The target is an archaeal protein annotated as a transcription regulator AsnC/Lrp ligand binding domain-containing protein.

Target sequence: MVNAYSLVSTEPGETSKVYKKIGELKGVKSVEAVAGPYDLIARIEVDSLEKLTRTLFANIRGISGVTNTTTLIVIEIK

Starting nanobody, numbered sequentially along the chain: QVQLVESGGGLVQAGDSLRLSCAASGLTFSTAVMGWFRQAPGREREFVASIYENRGYIYGTDSVKGRFAISRDNAKNTMYLQMNSLKPEDTAVYYCAALAPSGPYILTDYWGQGTQVTVSS

The two are predicted to dock like this:
């Protein structure tokens, strides 16, 4: 399994719509609105890096109102 | 600096073909997901195609899937969208897009500025 947090920027006034649409996507476990330089944080869990890139590129980035994402892949610390 | 520069757009007649190019710099091209989005006037942006390594995907109706093909040339850091049998409904600004490492375990979106494709009937 691959876990990641996607930091999502949205167009002004689009955050609520994007929040709802991201939350409906397969592989997205949670979405939270945040203060700061990003508008949303989405937690993603999928079974491969290829599925992660498809979720990011096709599904999240394809939502109207998403301007950019930066995604942090979860690593295991002993 | 990551730069994505589209070319190959223009005005054509229905039934014509166009090949769009996207030259990328400032990223590790071979490990990037590259692709295309398009946006027609008054419509939402839509995903068109992506390519990861040498596996390309075309999205949309069966008509689009039969007319468009995506490819990449890692030696030239360039991605292509071949568009055949163009229809007026393909009229849009086409954006090159990348999802690429920007550090260890970090993937970041990049966008080109777009190239206009206009298909007259």
């Amino acid at each position: 399994m691959v876990n990641a947090y996607s930091l999502v920027s949205t167009e002004p006034g689009e955050t609520s719509k994007v929040y709802k649409k991201i939350g409906e996507l397969k592989g997205v476990k949670s979405v939270e609105a945040v203060a700061g330089p990003y508008d949303l944080i989405a937690r993603i869990e999928v079974d491969s890096l290829e599925k992660l890139t498809r979720t990011l590129f096709a599904n999240i980035r394809g939502i109207s109102g998403v301007t950019n994402t930066t995604t942090l892949i979860v690593i295991e610390i002993k | 600096q990551v730069q994505l520069v589209e070319s190959g757009g223009g005005l054509v007649q229905a039934g014509d073909s166009l090949r769009l190019s996207c030259a990328a710099s400032g990223l590790t091209f071979s490990t990037a997901v590259m692709g295309w989005f398009r946006q027609a006037p008054g419509r939402e942006r839509e995903f068109v195609a992506s390519i990861y390594e040498n596996r390309g995907y075309i999205y949309g109706t069966d008509s689009v899937k039969g007319r468009f093909a995506i490819s990449r040339d890692n030696a030239k850091n360039t991605m292509y969208l071949q568009m055949n049998s163009l229809k007026p409904e393909d009229t849009a600004v086409y954006y090159c897009a990348a999802l690429a490492p920007s550090g260890p375990y970090i993937l970041t979106d990049y966008w080109g500025q777009g190239t206009q494709v206009t298909v007259s009937s």

Every structure and effect on binding described here is a computed estimate, and none has been measured.

With the starting nanobody as the template, what does A97→W + Y105→L + T108→S do in CDR3?

Result: The mutant ranks far lower and has no reliable binding mode. In the template, A97 sits against the target's helix residue F57, Y105 lies on target I73 and I75, and T108 only grazes the target strand. Tryptophan may be too bulky for alanine's space, but the substitutions cannot be judged separately.

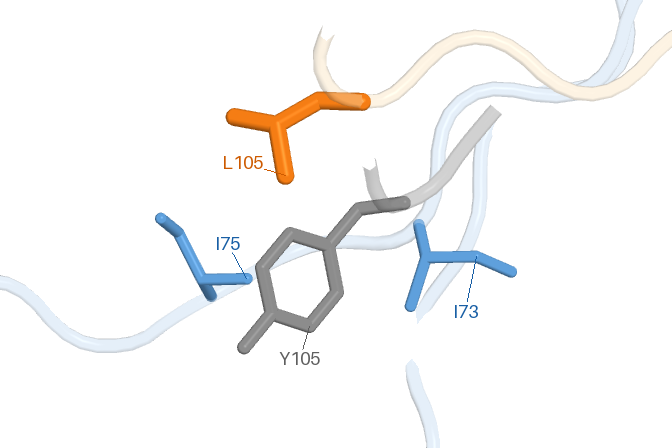
Y105→L beside target I73 and I75, with the old side chain in gray, the new one in orange and target residues in blue. Dashes in these pictures mark polar contacts in a single prediction; some don't hold up in repeat predictions, and the text doesn't count them.

How does Y110→W, at the end of CDR3, fare?

Result: It is predicted to be very damaging. Either residue hydrogen-bonds to target R61 through its backbone. The binder's F37 gains contact with target G62, while its W111 loses a hydrogen bond to the backbone of target T67. The larger ring may disturb its neighbours, though these small shifts do not fully explain the drop.

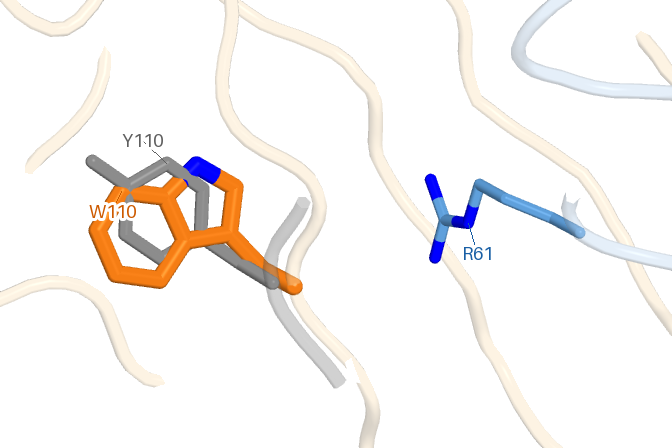
Y110→W beside target R61.

What happens with D109→T in CDR3?

Result: The mutant falls far below the template, and its placement becomes uncertain. D109 forms a salt bridge with target R61, rests against N68, and hydrogen-bonds to both the backbone and side chain of T69. Neutral, branched threonine cannot supply the salt bridge and probably fits poorly in this link between the target's helix and strand.

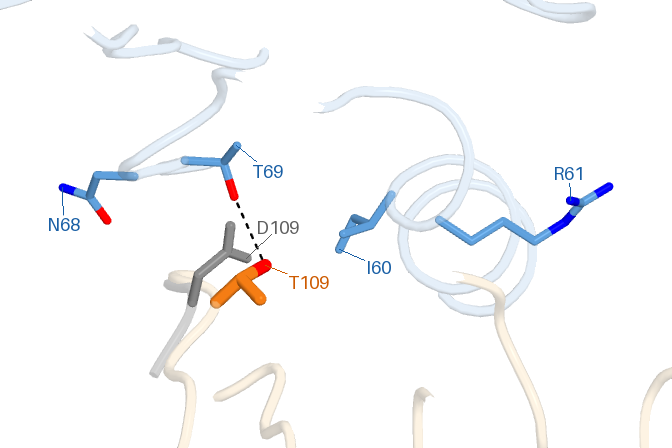
D109→T among target I60, R61, N68 and T69.

What about E53→K + S102→R + Y105→L, spanning CDR2 and CDR3?

Result: The combination is predicted to be severely damaging, with no dependable complex to inspect. The binder's E53 and S102 have no lasting contact with the target, so the only direct contacts at stake are those of Y105 with target I73 and I75. The added positive charge or altered loop shapes could also matter.

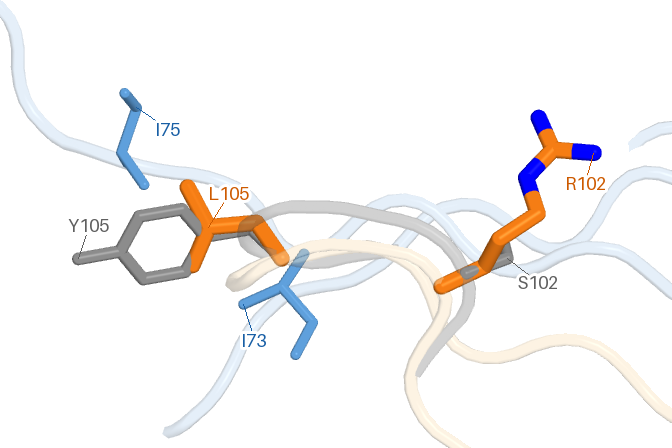
Y105→L and S102→R, with target I73 and I75.

How does the template respond to Y57→P + Y105→L + D109→E?

Result: This mutant ranks much lower and finds no convincing position on the target. In CDR2, proline removes the ring that lies against target R54 and constrains the backbone. In CDR3, leucine replaces the ring on target I73 and I75, while glutamate lengthens the acid that pairs with target R61. Any of these could contribute.

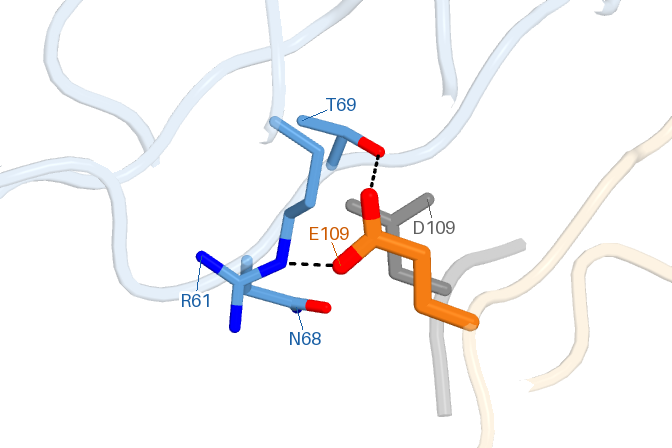
D109→E beside target R61, N68 and T69.

What follows from R55→D + D109→R + Y110→L?

Result: The predicted damage is large, and the binding mode is unresolved. In the template, CDR2's R55 pairs with target E50 and CDR3's D109 with target R61. Reversing both charges would put like charges together at each site, a plausible cause, although the loss of the Y110 ring may add to it.

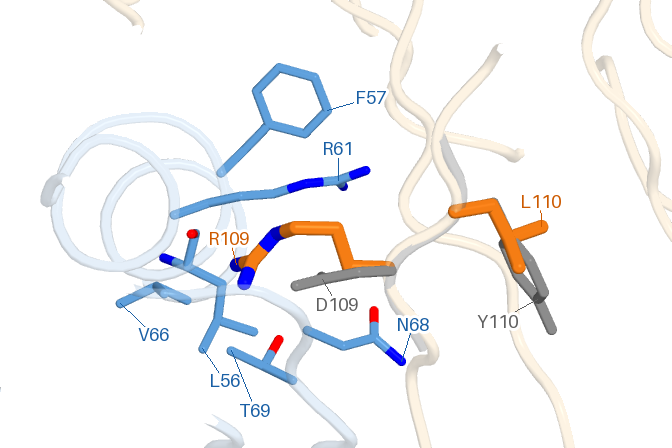
D109→R and Y110→L, with the mutant laid onto the template's pose, near target L56, F57, R61, V66, N68 and T69.

What is the effect of Y57→F in CDR2?

Result: The mutant ranks lower. The binder's tyrosine leans on target R54, whereas phenylalanine makes no consistent contact. Only the hydroxyl is removed, which suggests that it helps hold the ring against this charged stretch of helix.

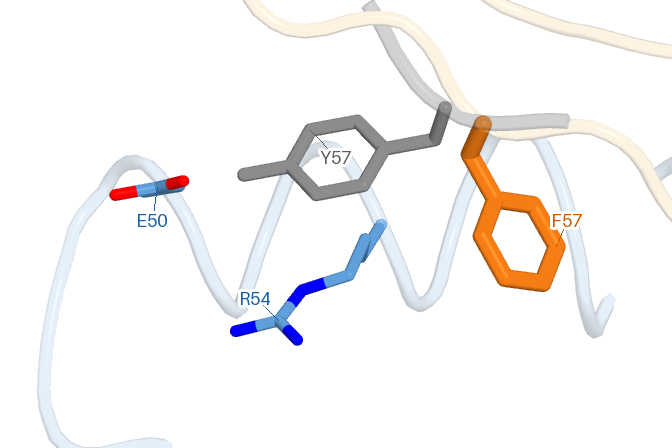
The binder's Y57→F near target E50 and R54.

How does A98→Y in CDR3 compare with the template?

Result: It is predicted to be highly damaging, and the nanobody can no longer be placed with confidence. A98 hydrogen-bonds to target R61 through its backbone. Tyrosine has the same backbone groups, so the likely trouble is bulk that crowds the interface or reshapes the loop.

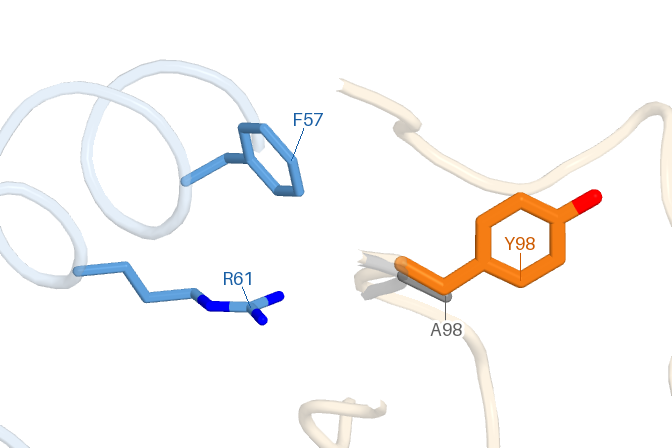
A98→Y near target F57 and R61.

What does T108→Q do in CDR3?

Result: The substitution is predicted to be advantageous, and this mutant becomes the template. Threonine only brushes target N68, T69 and T70. Glutamine hydrogen-bonds to N68, T70 and the backbone of T69, and also rests against T70. Its extra reach and its amide, which both donates and accepts hydrogen bonds, appear well suited to this polar strand.

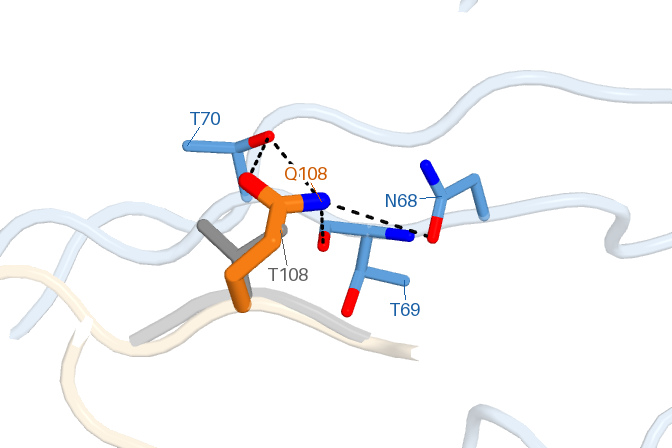
T108→Q beside target N68, T69 and T70.

How does V33→L + L99→Y + I106→Y fare in CDR1 and CDR3?

Result: It ranks far below the template, which now carries Q108, and yields no trustworthy complex. The binder's V33 and L99 both touch target T53 and F57, L99 also reaches L56, and I106 lies on target L72. All three replacements are larger, so together they may overfill a closely fitted, largely hydrophobic surface.

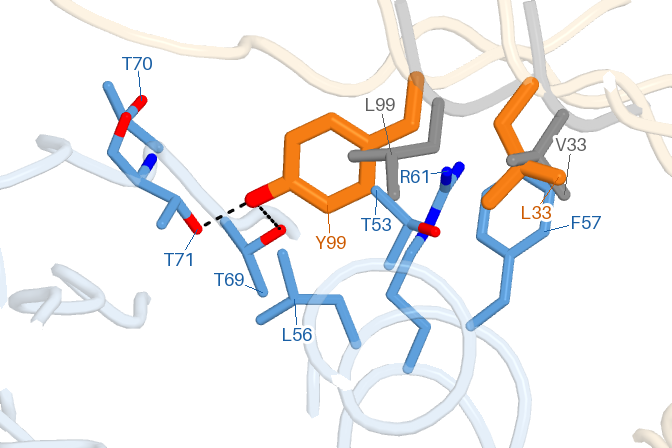
L99→Y and V33→L near target T53, L56, F57, R61 and T69 to T71.

What comes of G35→L + Y57→Q + Y110→W, with one substitution in each CDR?

Result: A steep fall in rank accompanies an uncertain binding mode. The binder's G35 lies just within reach of target F57, where leucine may not fit, and glutamine removes the ring next to target R54. Y110→W is already very damaging alone in the starting design, so the share of the other substitutions is unknown.

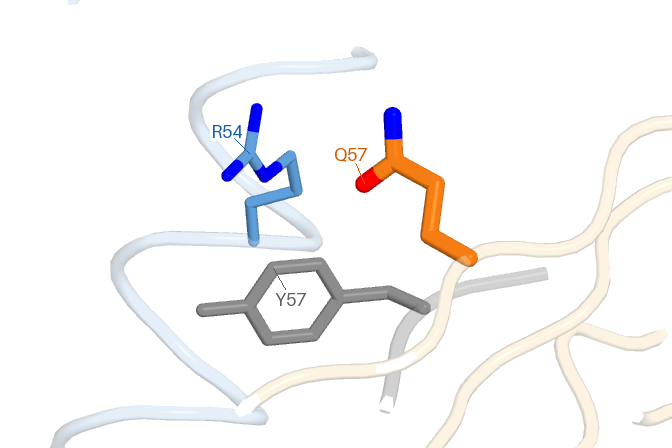
Y57→Q beside target R54.

What happens with P101→W in CDR3?

Result: This mutant ranks higher and takes over as the template. Proline has no regular contact with the target, but tryptophan reaches L49 on the helix and I73 on the strand. Covering these hydrophobic side chains with a broad ring seems to outweigh the contacts lost elsewhere, between binder Y57 and target R54 and between binder L107 and target I73.

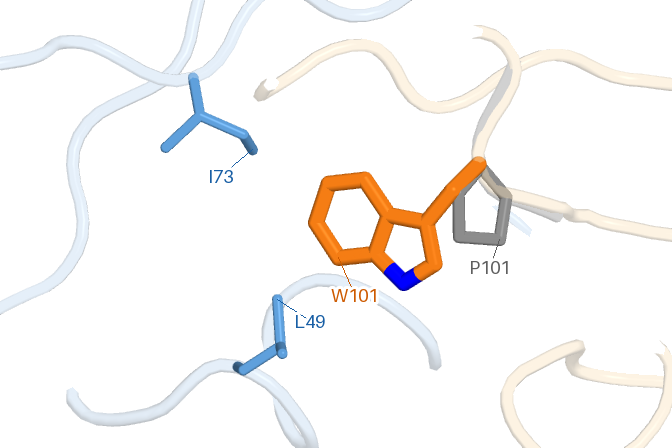
P101→W with target L49 and I73.

How does R55→G + A97→R + W101→F affect CDR2 and CDR3?

Result: The set is predicted to be strongly damaging. Glycine gives up the salt bridge to target E50. The new R97 still touches target F57 but brings a positive charge close to target R61. Phenylalanine keeps the contacts with target L49 and I73, making the charge changes the likelier causes. Elsewhere, binder L107 regains contact with target I73, and binder W111 loses its hydrogen bond to the target's T67 backbone.

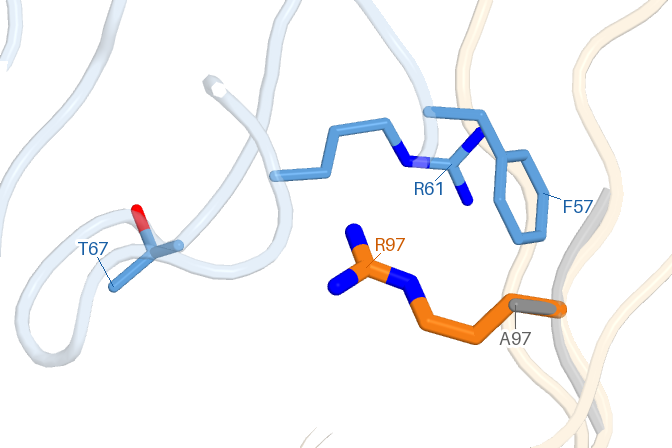
A97→R near target F57, R61 and T67.

What does D109→E do on its own?

Result: The mutant ranks much lower. Glutamate keeps the salt bridge with target R61 and some hydrogen bonding to T69, but the backbone-to-backbone bond with T69 disappears. The binder's framework R45 also loses its hydrogen bonds to the target backbone at R61, I63 and V66. Contacts gained by binder Y52 with target L49, and Y57 with target R54, do not compensate. The extra methylene probably shifts the fit, so length seems to matter as well as charge.

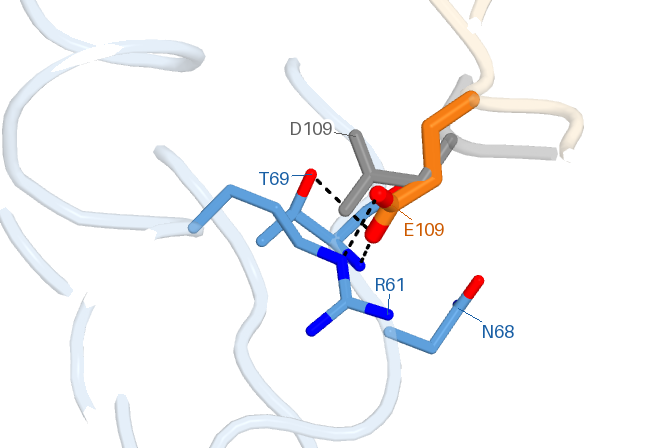
D109→E with target R61, N68 and T69.

What is the outcome of G56→V + I58→D + Y105→G in CDR2 and CDR3?

Result: The combination is predicted to be advantageous and becomes the new template. D58 forms a salt bridge with target R54, where isoleucine had no stable contact. Position 56 stays clear of the target. G105 gives up the ring's contacts with target I73 and I75 but keeps the backbone hydrogen bond to I73.

In the binder's framework, E44 and R45 gain hydrogen bonds to target S64, and R45 meets G62, while CDR1's V33 loses touch with target T53. The new salt bridge is an attractive explanation, but no mutant tests it alone.

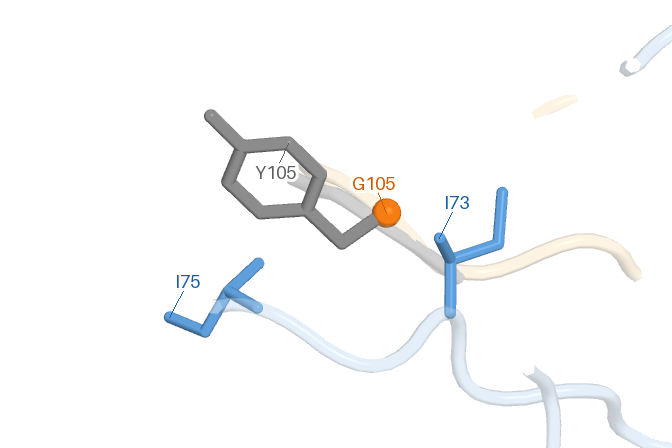
Y105→G beside target I73 and I75.

How does Y57→F + A97→G + D109→P compare with this template?

Result: It ranks far lower. Here the binder's Y57 lies against target E50 and R54 and hydrogen-bonds to T53 and R54; phenylalanine keeps the packing but not those bonds. G97 scarcely reaches target F57. P109 stays against target R61, N68 and T69, but with neither a carboxylate nor a backbone NH it loses the salt bridge and hydrogen bonds. The binder's R45 also loses contacts with target G62 and S64. The other results at 109 make proline a likely contributor.

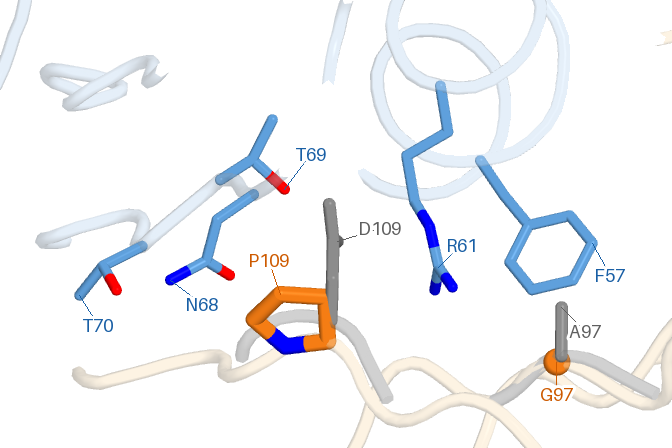
D109→P and A97→G near target F57, R61, N68, T69 and T70.

What results from Y57→H + G105→E + L107→P?

Result: Heavy damage is predicted, with no well-defined placement on the target. In CDR3, G105 and L107 pair through their backbones with target I73 and T71. Proline could break this pairing, and glutamate puts a charge near hydrophobic residues. Histidine also changes the CDR2 ring that meets target E50, T53 and R54, so the cause cannot be narrowed further.

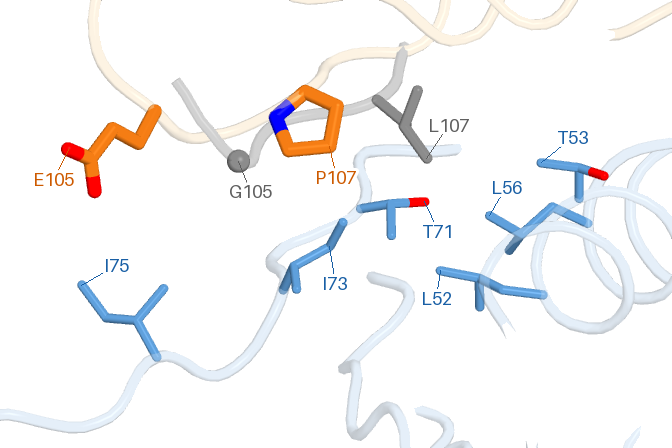
L107→P and G105→E near target L52, T53, L56, T71, I73 and I75.

The best design overall carries G56→V + I58→D + P101→W + Y105→G + T108→Q. It ranks far higher than the starting nanobody, and its interface is predicted with confidence.

Final sequence: QVQLVESGGGLVQAGDSLRLSCAASGLTFSTAVMGWFRQAPGREREFVASIYENRVYDYGTDSVKGRFAISRDNAKNTMYLQMNSLKPEDTAVYYCAALAWSGPGILQDYWGQGTQVTVSS

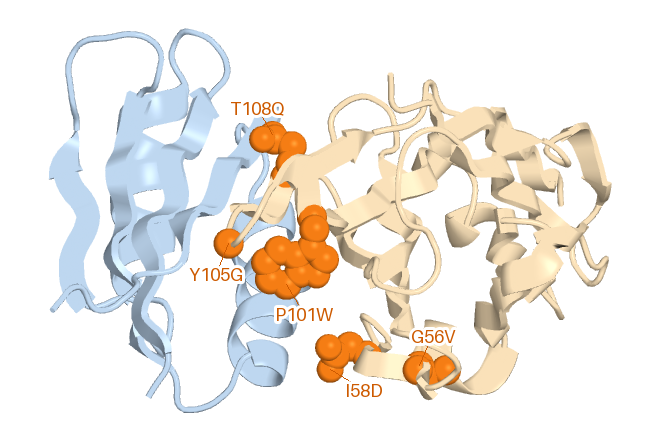
The whole final complex, with the target in pale blue, the binder in pale orange and side chains that differ from the start as orange spheres.

The predictions favor a binder that pairs CDR3 with the target's strand while enclosing F57 on the target's helix. Binder positions 105, 107 and 109 supply backbone hydrogen bonds to target I73, T71 and T69, and I106 covers target L72. The tyrosine ring at 105 is dispensable, at least alongside V56 and D58. Target F57 is met by binder V33, F37, F47, S50, A97 and L99, a set of mostly hydrophobic side chains in which the small ones appear best kept small.

Around target R61, the predictions favor aspartate at 109, alanine over tyrosine at 98, and tyrosine over tryptophan at 110, supported by framework R45 and W111. The clearest gains come from reaching additional surface, with glutamine at 108 for target N68 to T70 and tryptophan at 101 for target L49 and I73. In CDR2, the best design matches target E50 with R55 and target R54 with D58, and keeps the hydroxyl of Y57.

The predictions argue against replacing D109, even with glutamate. Less certainly, since these substitutions come only in combinations, they also argue against positive charge near target R61, extra bulk around target F57, and proline where the binder's backbone pairs with the target strand.